Student: The target is glyoxalase, with this sequence: MAIQRMDNVGIVVEDLDAAIAFFVELGMELEGRAEIQGPVADQCTGLDGVRCDIAMLHTPDGHSRLELAKYHSPAAVSVGQRNRPHNILGTHRVMFAVDDIEDTVARLRPHGAVLVGDIARYEDSYLLCYLRGPEGIIVGLAEQLR

The starting minibinder is: SRYRAAVRRLMVKYLPAILERLQAKGFSVDEAYAIKKAASKVFRVLEKQGVKEGALRLIEIGEKLLEMIDGGASFEEVYEAAKRYYEEVQ

This is the structural model for those sequences.
């Protein structure tokens, strides 16, 4: 049997409200928030005493979701991720199709977005760029030309 | 708010449709992109306003632009229509 879908991408963040604001400004819709703790959370994560807040967001078409998580316990761990090069093994990126890449970059700057490189054109197919978003995660943007 | 989200959902429907119709009518890549970008600016104003009427207004404008494209309107006619809508929704 094949998998049915990719349900969500999880991102651990230090500032949940700022991360929500970032992805809402990008164009996602906040589905809901929840507090998570208890033995199921500990069993799933392999951690002791998990207490975290999560926010679920989805794209306007309803097909893609993010789960943002802020860990209160155990304390979140920073590994210097904010400025790591694009090519570090294990790095993941989340790519979004947008209707106006330049407008999107401009709107996200007040939310802390930083271009990794430039907005580039791939033939007559796409404009593309990468931003650093919450915790320095790489957010890709693509605007369809064709 | 919920009104902004509703407009965003409609943008997901209408902007690809506009681009696809333009390409099907033989507009160049640059022409189709310029019109889509002009329409996107109009819809972004409606989205930022975040009022109940935004979704209905988006549908009206989106359908009108599609009707013009389907009816054989030129690049200049569609582009100028989008620019006029931008002024109207401000």
């Amino acid at each position: 049997m094949a998998i049915q879908r990719m349900d969500n991408v999880g991102i651990v963040v230090e500032d949940l409200d700022a991360a929500i604001a970032f992805f809402v400004e990008l164009g996602m819709e906040l589905e809901g928030r929840a507090e998570i703790q208890g033995p199921v959370a500990d069993q799933c994560t392999g951690l002791d005493g998990v207490r975290c807040d999560i926010a679920m967001l989805h794209t306007p078409d309803g097909h893609s979701r993010l789960e943002l998580a802020k860990y209160h316990s155990p304390a979140a761990v920073s590994v210097g991720q904010r400025n790591r090069p694009h090519n570090i093994l294990g790095t993941h990126r989340v790519m979004f199709a947008v209707d106006d890449i330049e407008d999107t970059v401009a709107r996200l700057r007040p939310h802390g977005a930083v271009l990794v490189g430039d907005i580039a054109r791939y033939e007559d197919s796409y404009l593309l760029c990468y931003l650093r978003g919450p915790e320095g995660i790489i957010v890709g943007l693509a605007e369809q030309l064709r | 708010s919920r009104y902004r989200a509703a407009v965003r959902r409609l943008m997901v429907k209408y902007l690809p449709a506009i681009l696809e119709r333009l390409q099907a009518k033989g507009f160049s890549v640059d022409e189709a992109y310029a019109i889509k970008k002009a329409a996107s600016k109009v819809f972004r104003v409606l989205e930022k306003q975040g009022v109940k009427e935004g979704a209905l207004r988006l549908i009206e404008i989106g359908e009108k632009l599609l009707e013009m494209i389907d009816g054989g309107a030129s690049f200049e006619e569609v582009y100028e229509a989008a620019k006029r809508y931008y002024e109207e929704v401000q």

Tutor: All structures and binding effects here are computed, and would take experiments to confirm.

Student: How would you characterise the impact of the binder substitutions M11->V and K36->L on the bound state?

Tutor: It is predicted to be destabilised, so the starting design remains the parent, the one we build on. M11, in helix 1, only grazes target D99. K36, in helix 2, forms a salt bridge with target E143 and hydrogen bonds to the backbones of D99 and Q144. Leucine can do neither, a plausible cause, but the substitutions come together and yield no reliable pose.

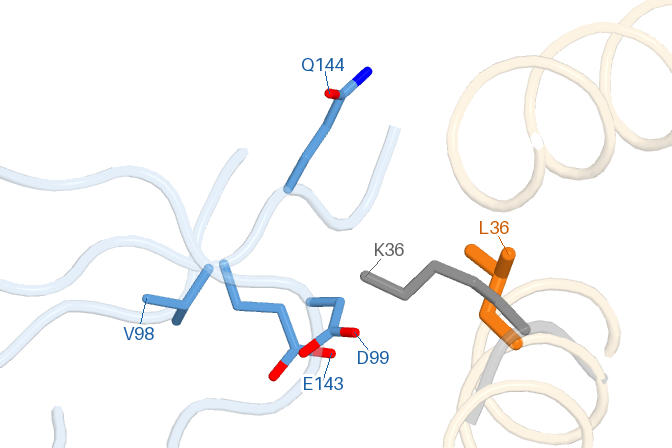
K36->L overlaid on the parent's pose, with the old side chain gray, the new one orange, and target D99, E143 and Q144 blue. Only one of the repeated predictions is pictured each time, with dashes for its possible hydrogen bonds; some don't hold up in repeat predictions, and the text doesn't count them.

Student: How do A5->E and Q23->N affect recognition of the target?

Tutor: Predicted recognition improves, and both helix 1 substitutions enter the parent. Q23 hydrogen-bonds to the backbone of target L145; the shorter N23 bonds to R146 instead, still resting against it. E5 lies against target E29 as alanine does, despite their like charges. The new bond may explain the gain, though neither substitution is isolated.

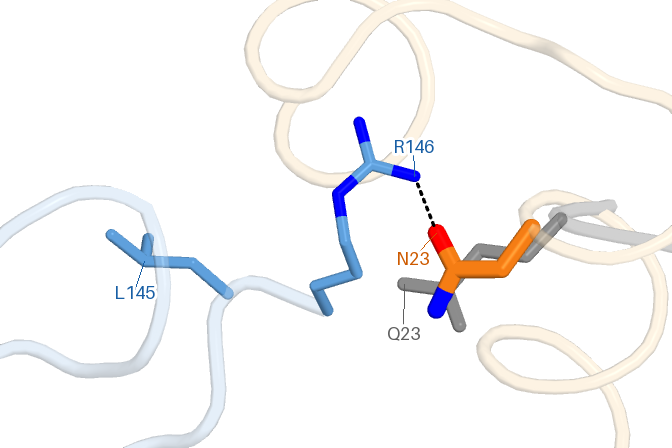
Q23->N beside target L145 and R146.

Student: What's the likely effect of L15->H?

Tutor: No real change is expected, and the parent stays. In helix 1, histidine keeps leucine's contact with target D99 and adds a hydrogen bond. Other polar contacts appear, including binder R4 with target E25, without evident benefit.

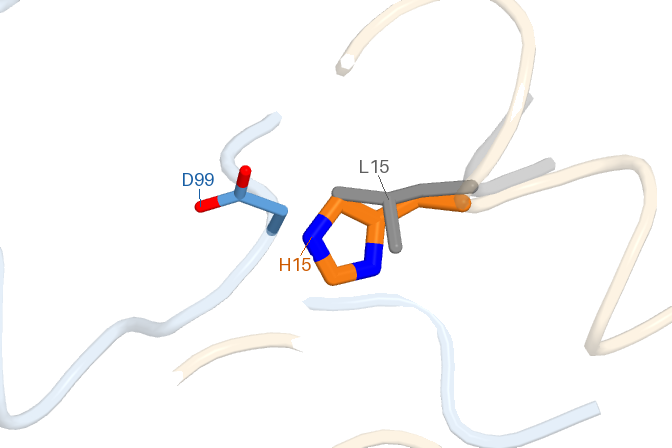
L15->H beside target D99.

Student: In which direction does L19->D push binding?

Tutor: Steeply downward in the prediction, so leucine stays. From helix 1, L19 nestles against target Q144, L145 and R146. Aspartate gives no dependable pose, probably because a short, charged group is costly to bury there.

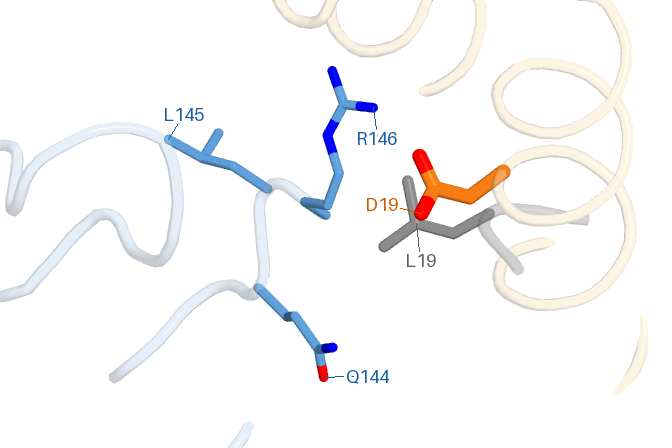
L19->D with target Q144, L145 and R146.

Student: What does Y33->R do to the bound state?

Tutor: The modelled complex is greatly stabilised, making this the new parent. Tyrosine, in helix 2, lies against target L127, E143 and L145. Arginine keeps both leucine contacts and forms salt bridges with target E102 and E143. Its long stem and positive tip seem well suited to a hydrophobic patch bordered by acids.

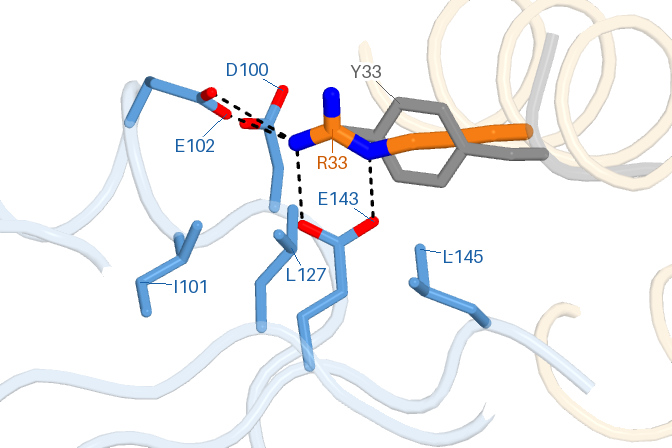
Y33->R among target E102, L127, E143 and L145.

Student: Could you help me understand how S40->I with D70->E affects recognition?

Tutor: Predicted recognition looks essentially the same, and neither is kept. Position 40, in helix 2, trades a hydrogen bond to target D99 for packing against D99 and D100. Binder K37 gains a salt bridge to target D100 while R33 loses target L145, so the changes may cancel. Position 70, in helix 3, makes no lasting contact either way.

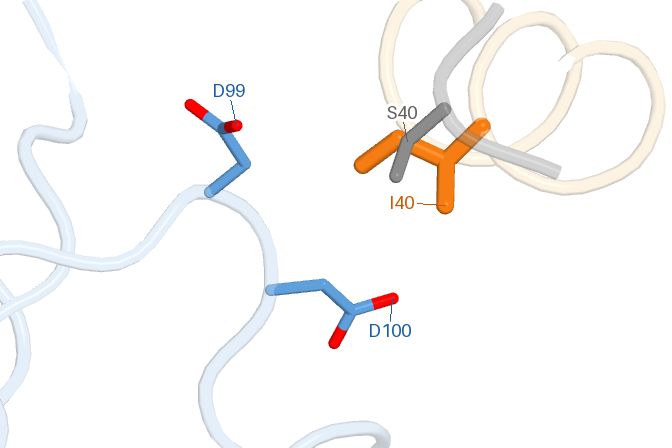
S40->I beside target D99 and D100.

Student: What should we expect from E5->L, D30->A and K36->Q?

Tutor: A large predicted loss in binding, so the parent stands. L5 still touches target E29, and A30, in helix 2, gives up only a faint contact with target R121. Q36 loses both the salt bridge to target E143 and the bond to Q144's backbone. That makes losing the lysine the main suspect, though again it is not changed alone.

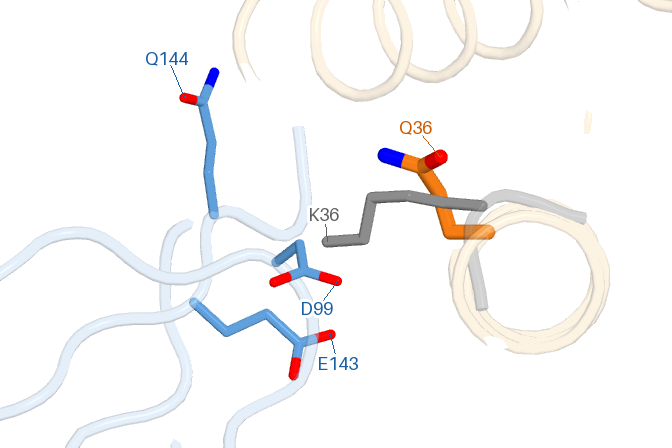
K36->Q with target D99, E143 and Q144.

Student: Which way does R44->D move binding?

Tutor: Computed binding falls sharply, so arginine stays. R44, in helix 2, pairs with target D103, despite lying against the positive R107. Aspartate puts a negative charge near D103 instead, and other contacts vanish, including binder K37's bridge to target E102. The acid appears to matter more here than the neighbouring arginine.

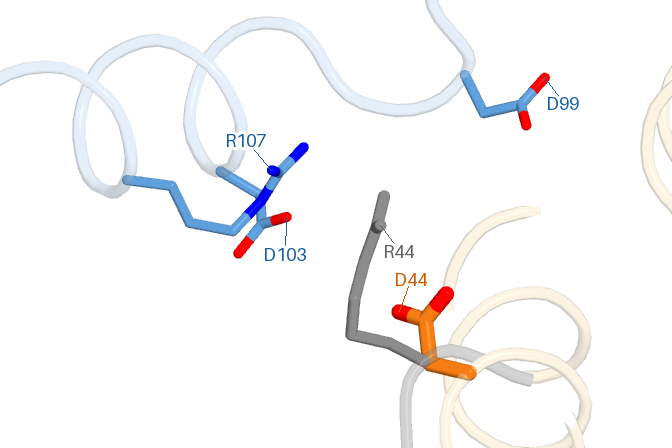
R44->D with target D99, D103 and R107.

Student: How does the bound state respond to L19->D together with S40->E?

Tutor: It is predicted to be strongly destabilised, and both are dropped. No trustworthy pose emerges. The parent's S40 bonds to target D99, which might repel glutamate, but L19->D alone already does heavy damage, so this round says little about position 40.

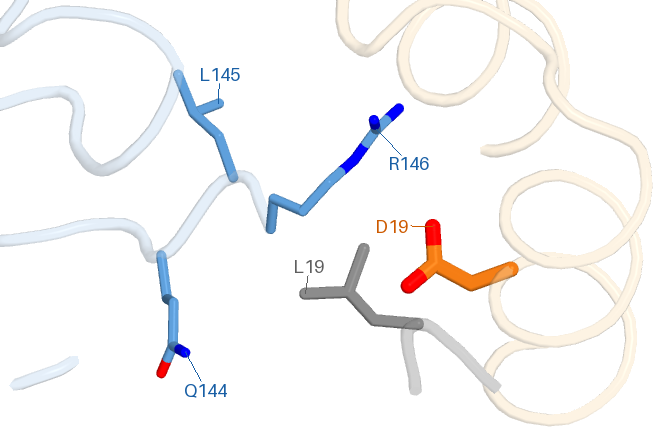
L19->D near target Q144, L145 and R146.

Student: I wonder what V51->T does for recognition.

Tutor: Modelled recognition is about the same, and the parent is unchanged. Neither side chain at this binder loop position steadily touches the target, which probably explains the indifference.

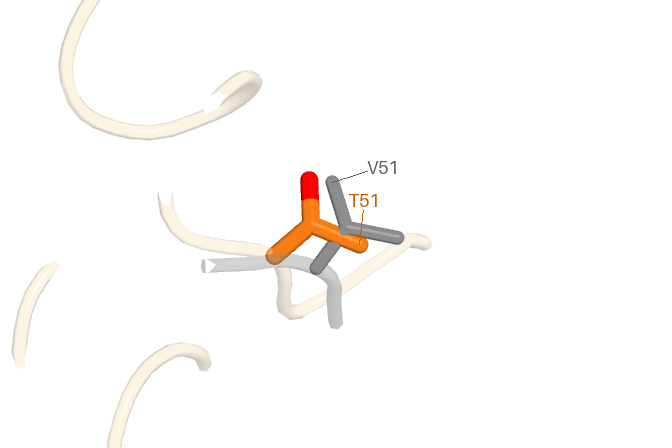
V51->T, with no target residue near enough to draw.

Student: What's the likely result of L19->V, N23->Q and K37->T?

Tutor: A large loss in binding is expected, so none is kept. V19 only brushes target L145, and Q23 bonds to that residue's backbone instead of to R146. In helix 2, T37 loses lysine's salt bridge to target E102 and scarcely reaches D100. Binder K36 and S40 also lose hydrogen bonds. Gains such as binder D30 pairing with target R121 apparently cannot compensate.

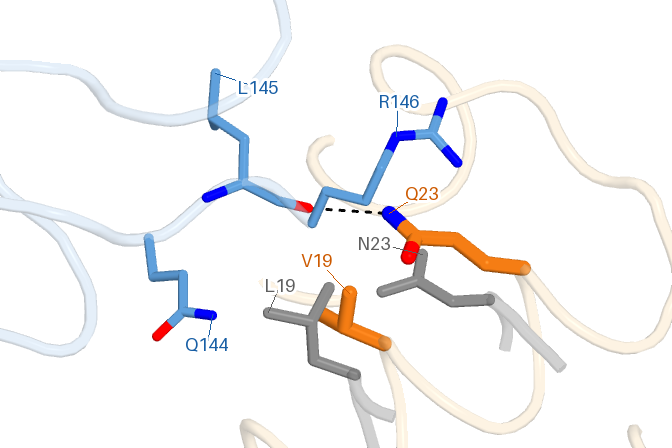
L19->V and N23->Q beside target Q144, L145 and R146.

Student: Where does L19->V alone push binding?

Tutor: Downward, by prediction, so L19 remains. Valine keeps target R146 but loses Q144 and L145, suggesting that reach matters as well as hydrophobicity. The loss is smaller than in the previous round, so the other substitutions probably contribute there.

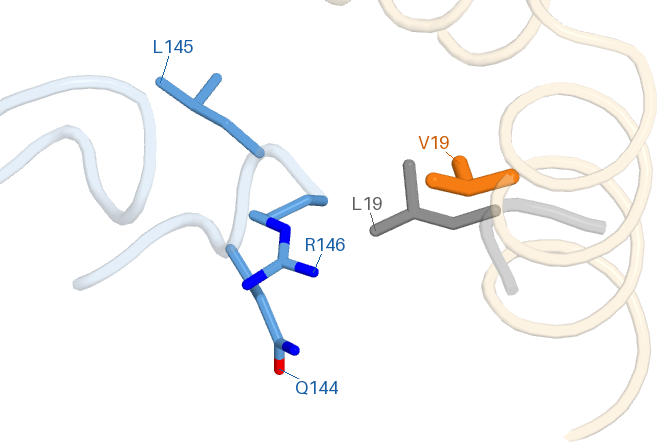
L19->V with target Q144, L145 and R146.

Student: How would you describe the bound state after N23->Q, R33->W and R44->E?

Tutor: Greatly destabilised in the prediction, and the parent holds. There is no credible pose to inspect. Tryptophan cannot reproduce R33's bridges to target E102 and E143, glutamate may repel target D103, and glutamine may forfeit the bond to target R146. Their shares cannot be separated.

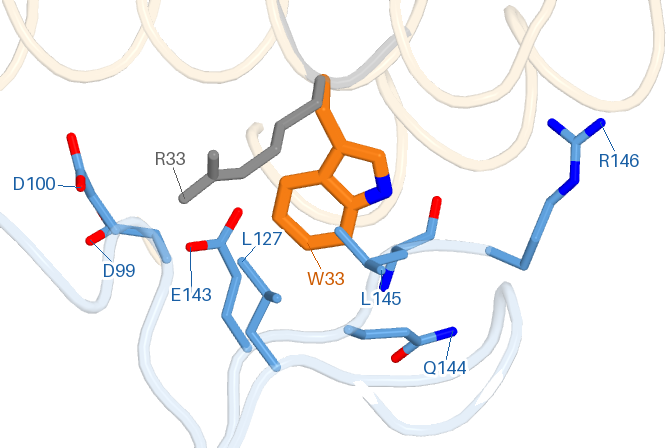
R33->W overlaid on the parent's pose, near target L127, E143 and L145.

Student: What happens to recognition with R9->K, N23->D and K37->D?

Tutor: Predicted recognition suffers badly, and all are discarded. In the parent, helix 1's R9 pairs with target E29 and rests on P60, while N23 bonds to target R146. With no settled pose, I can only infer that reversing K37's charge beside target D100 and E102 is the harshest change.

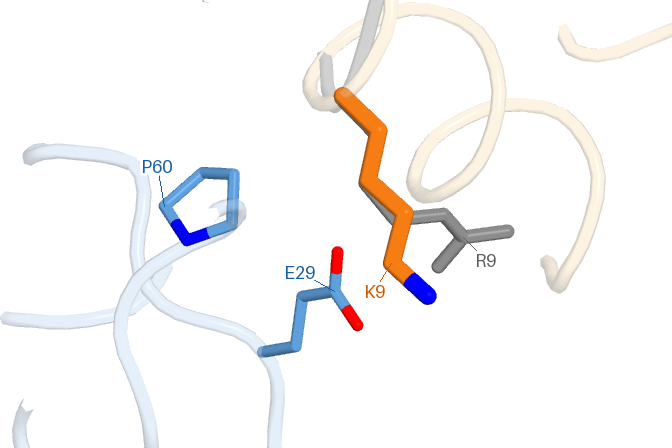
R9->K overlaid on the parent's pose, near target E29 and P60.

Student: What is N23->L likely to do?

Tutor: A loss in binding is predicted, so asparagine stays. Leucine still lies against target R146 but cannot hydrogen-bond to it. Binder D30 gains a bridge to target R121, yet the missing bond seems to count for more.

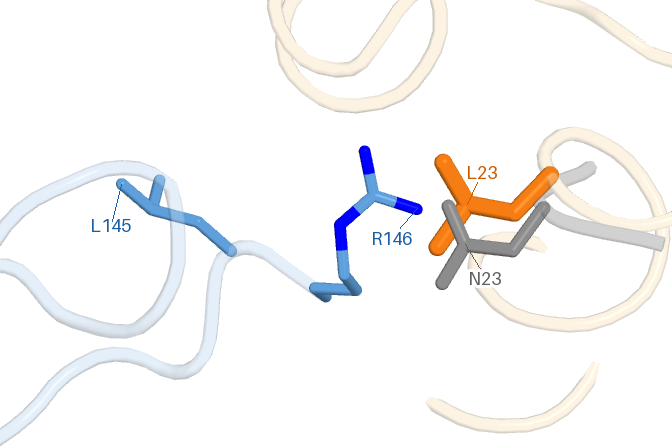
N23->L beside target L145 and R146.

Student: In which direction do L15->V, S40->I and L56->E take binding?

Tutor: Upward, as computed, and all three join the parent. V15 largely withdraws from target D99, while I40 packs against it in place of serine's hydrogen bond. Position 56, in helix 3, has no persistent target contact before or after. Binder K37 again gains a bridge to target D100, and R33 loses target L145. Similar shifts bring no gain in the earlier S40->I round, so the contacts do not explain this result.

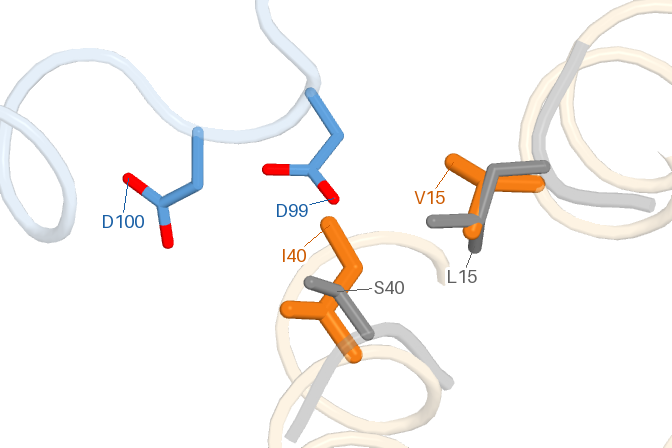
S40->I and L15->V near target D99 and D100.

Student: What impact do E5->K and R9->V have on the bound state?

Tutor: It is destabilised in the model, so neither is adopted. K5 removes the like-charge pairing with target E29, but V9 loses the salt bridge to E29 and most contact with target P60. Binder R8 picks up E29 while releasing the backbone of target V24, and K37 loses its bridge to target D100. Losing R9 is a plausible but unproven cause.

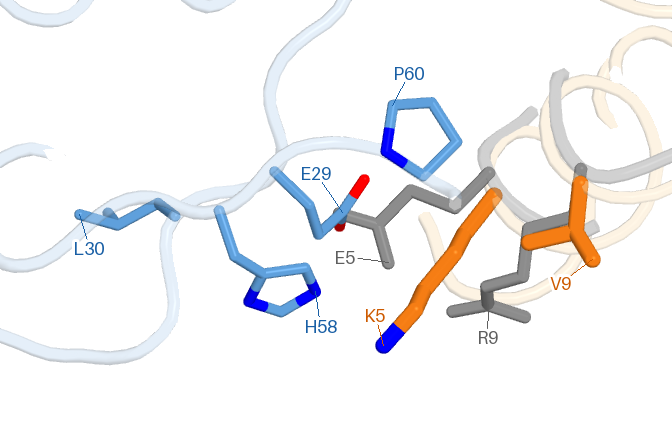
E5->K and R9->V near target E29 and P60.

Student: Which design comes out best overall?

Tutor: The current parent, carrying A5->E, L15->V, Q23->N, Y33->R, S40->I and L56->E, is predicted to bind far better than the start, with a confidently modelled interface. Its sequence is: SRYREAVRRLMVKYVPAILERLNAKGFSVDEARAIKKAAIKVFRVLEKQGVKEGAERLIEIGEKLLEMIDGGASFEEVYEAAKRYYEEVQ

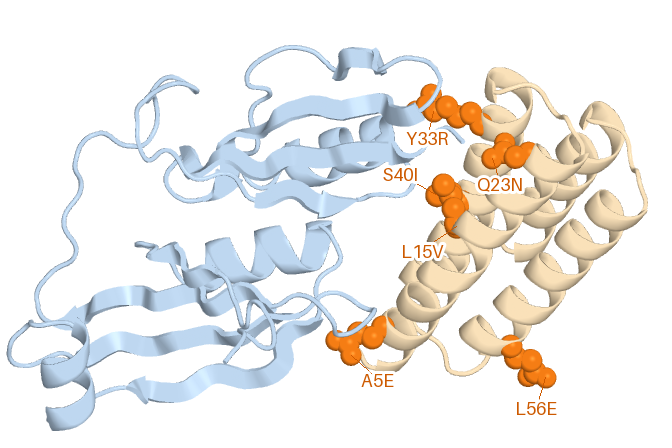
The final complex, with the target pale blue, the binder pale orange and the substituted side chains as orange spheres.

Student: So what does this target want from a binder?

Tutor: The predictions favor long, positive side chains along binder helix 2, at positions 33, 36, 37 and 44, facing target D99, D100, E102, D103 and E143. The evidence is cleanest for the arginines at 33 and 44. On helix 1, they favor leucine at 19 to span target Q144 to R146, asparagine at 23 to hydrogen-bond with R146, and probably arginine at 9 for target E29 and P60. Binder positions 15, 40 and 51 look more tolerant.

They argue against acids at 19 and 44, a shorter side chain at 19 and a purely hydrophobic one at 23. Less certainly, since those substitutions always come with others, they argue against giving up the lysines at 36 and 37.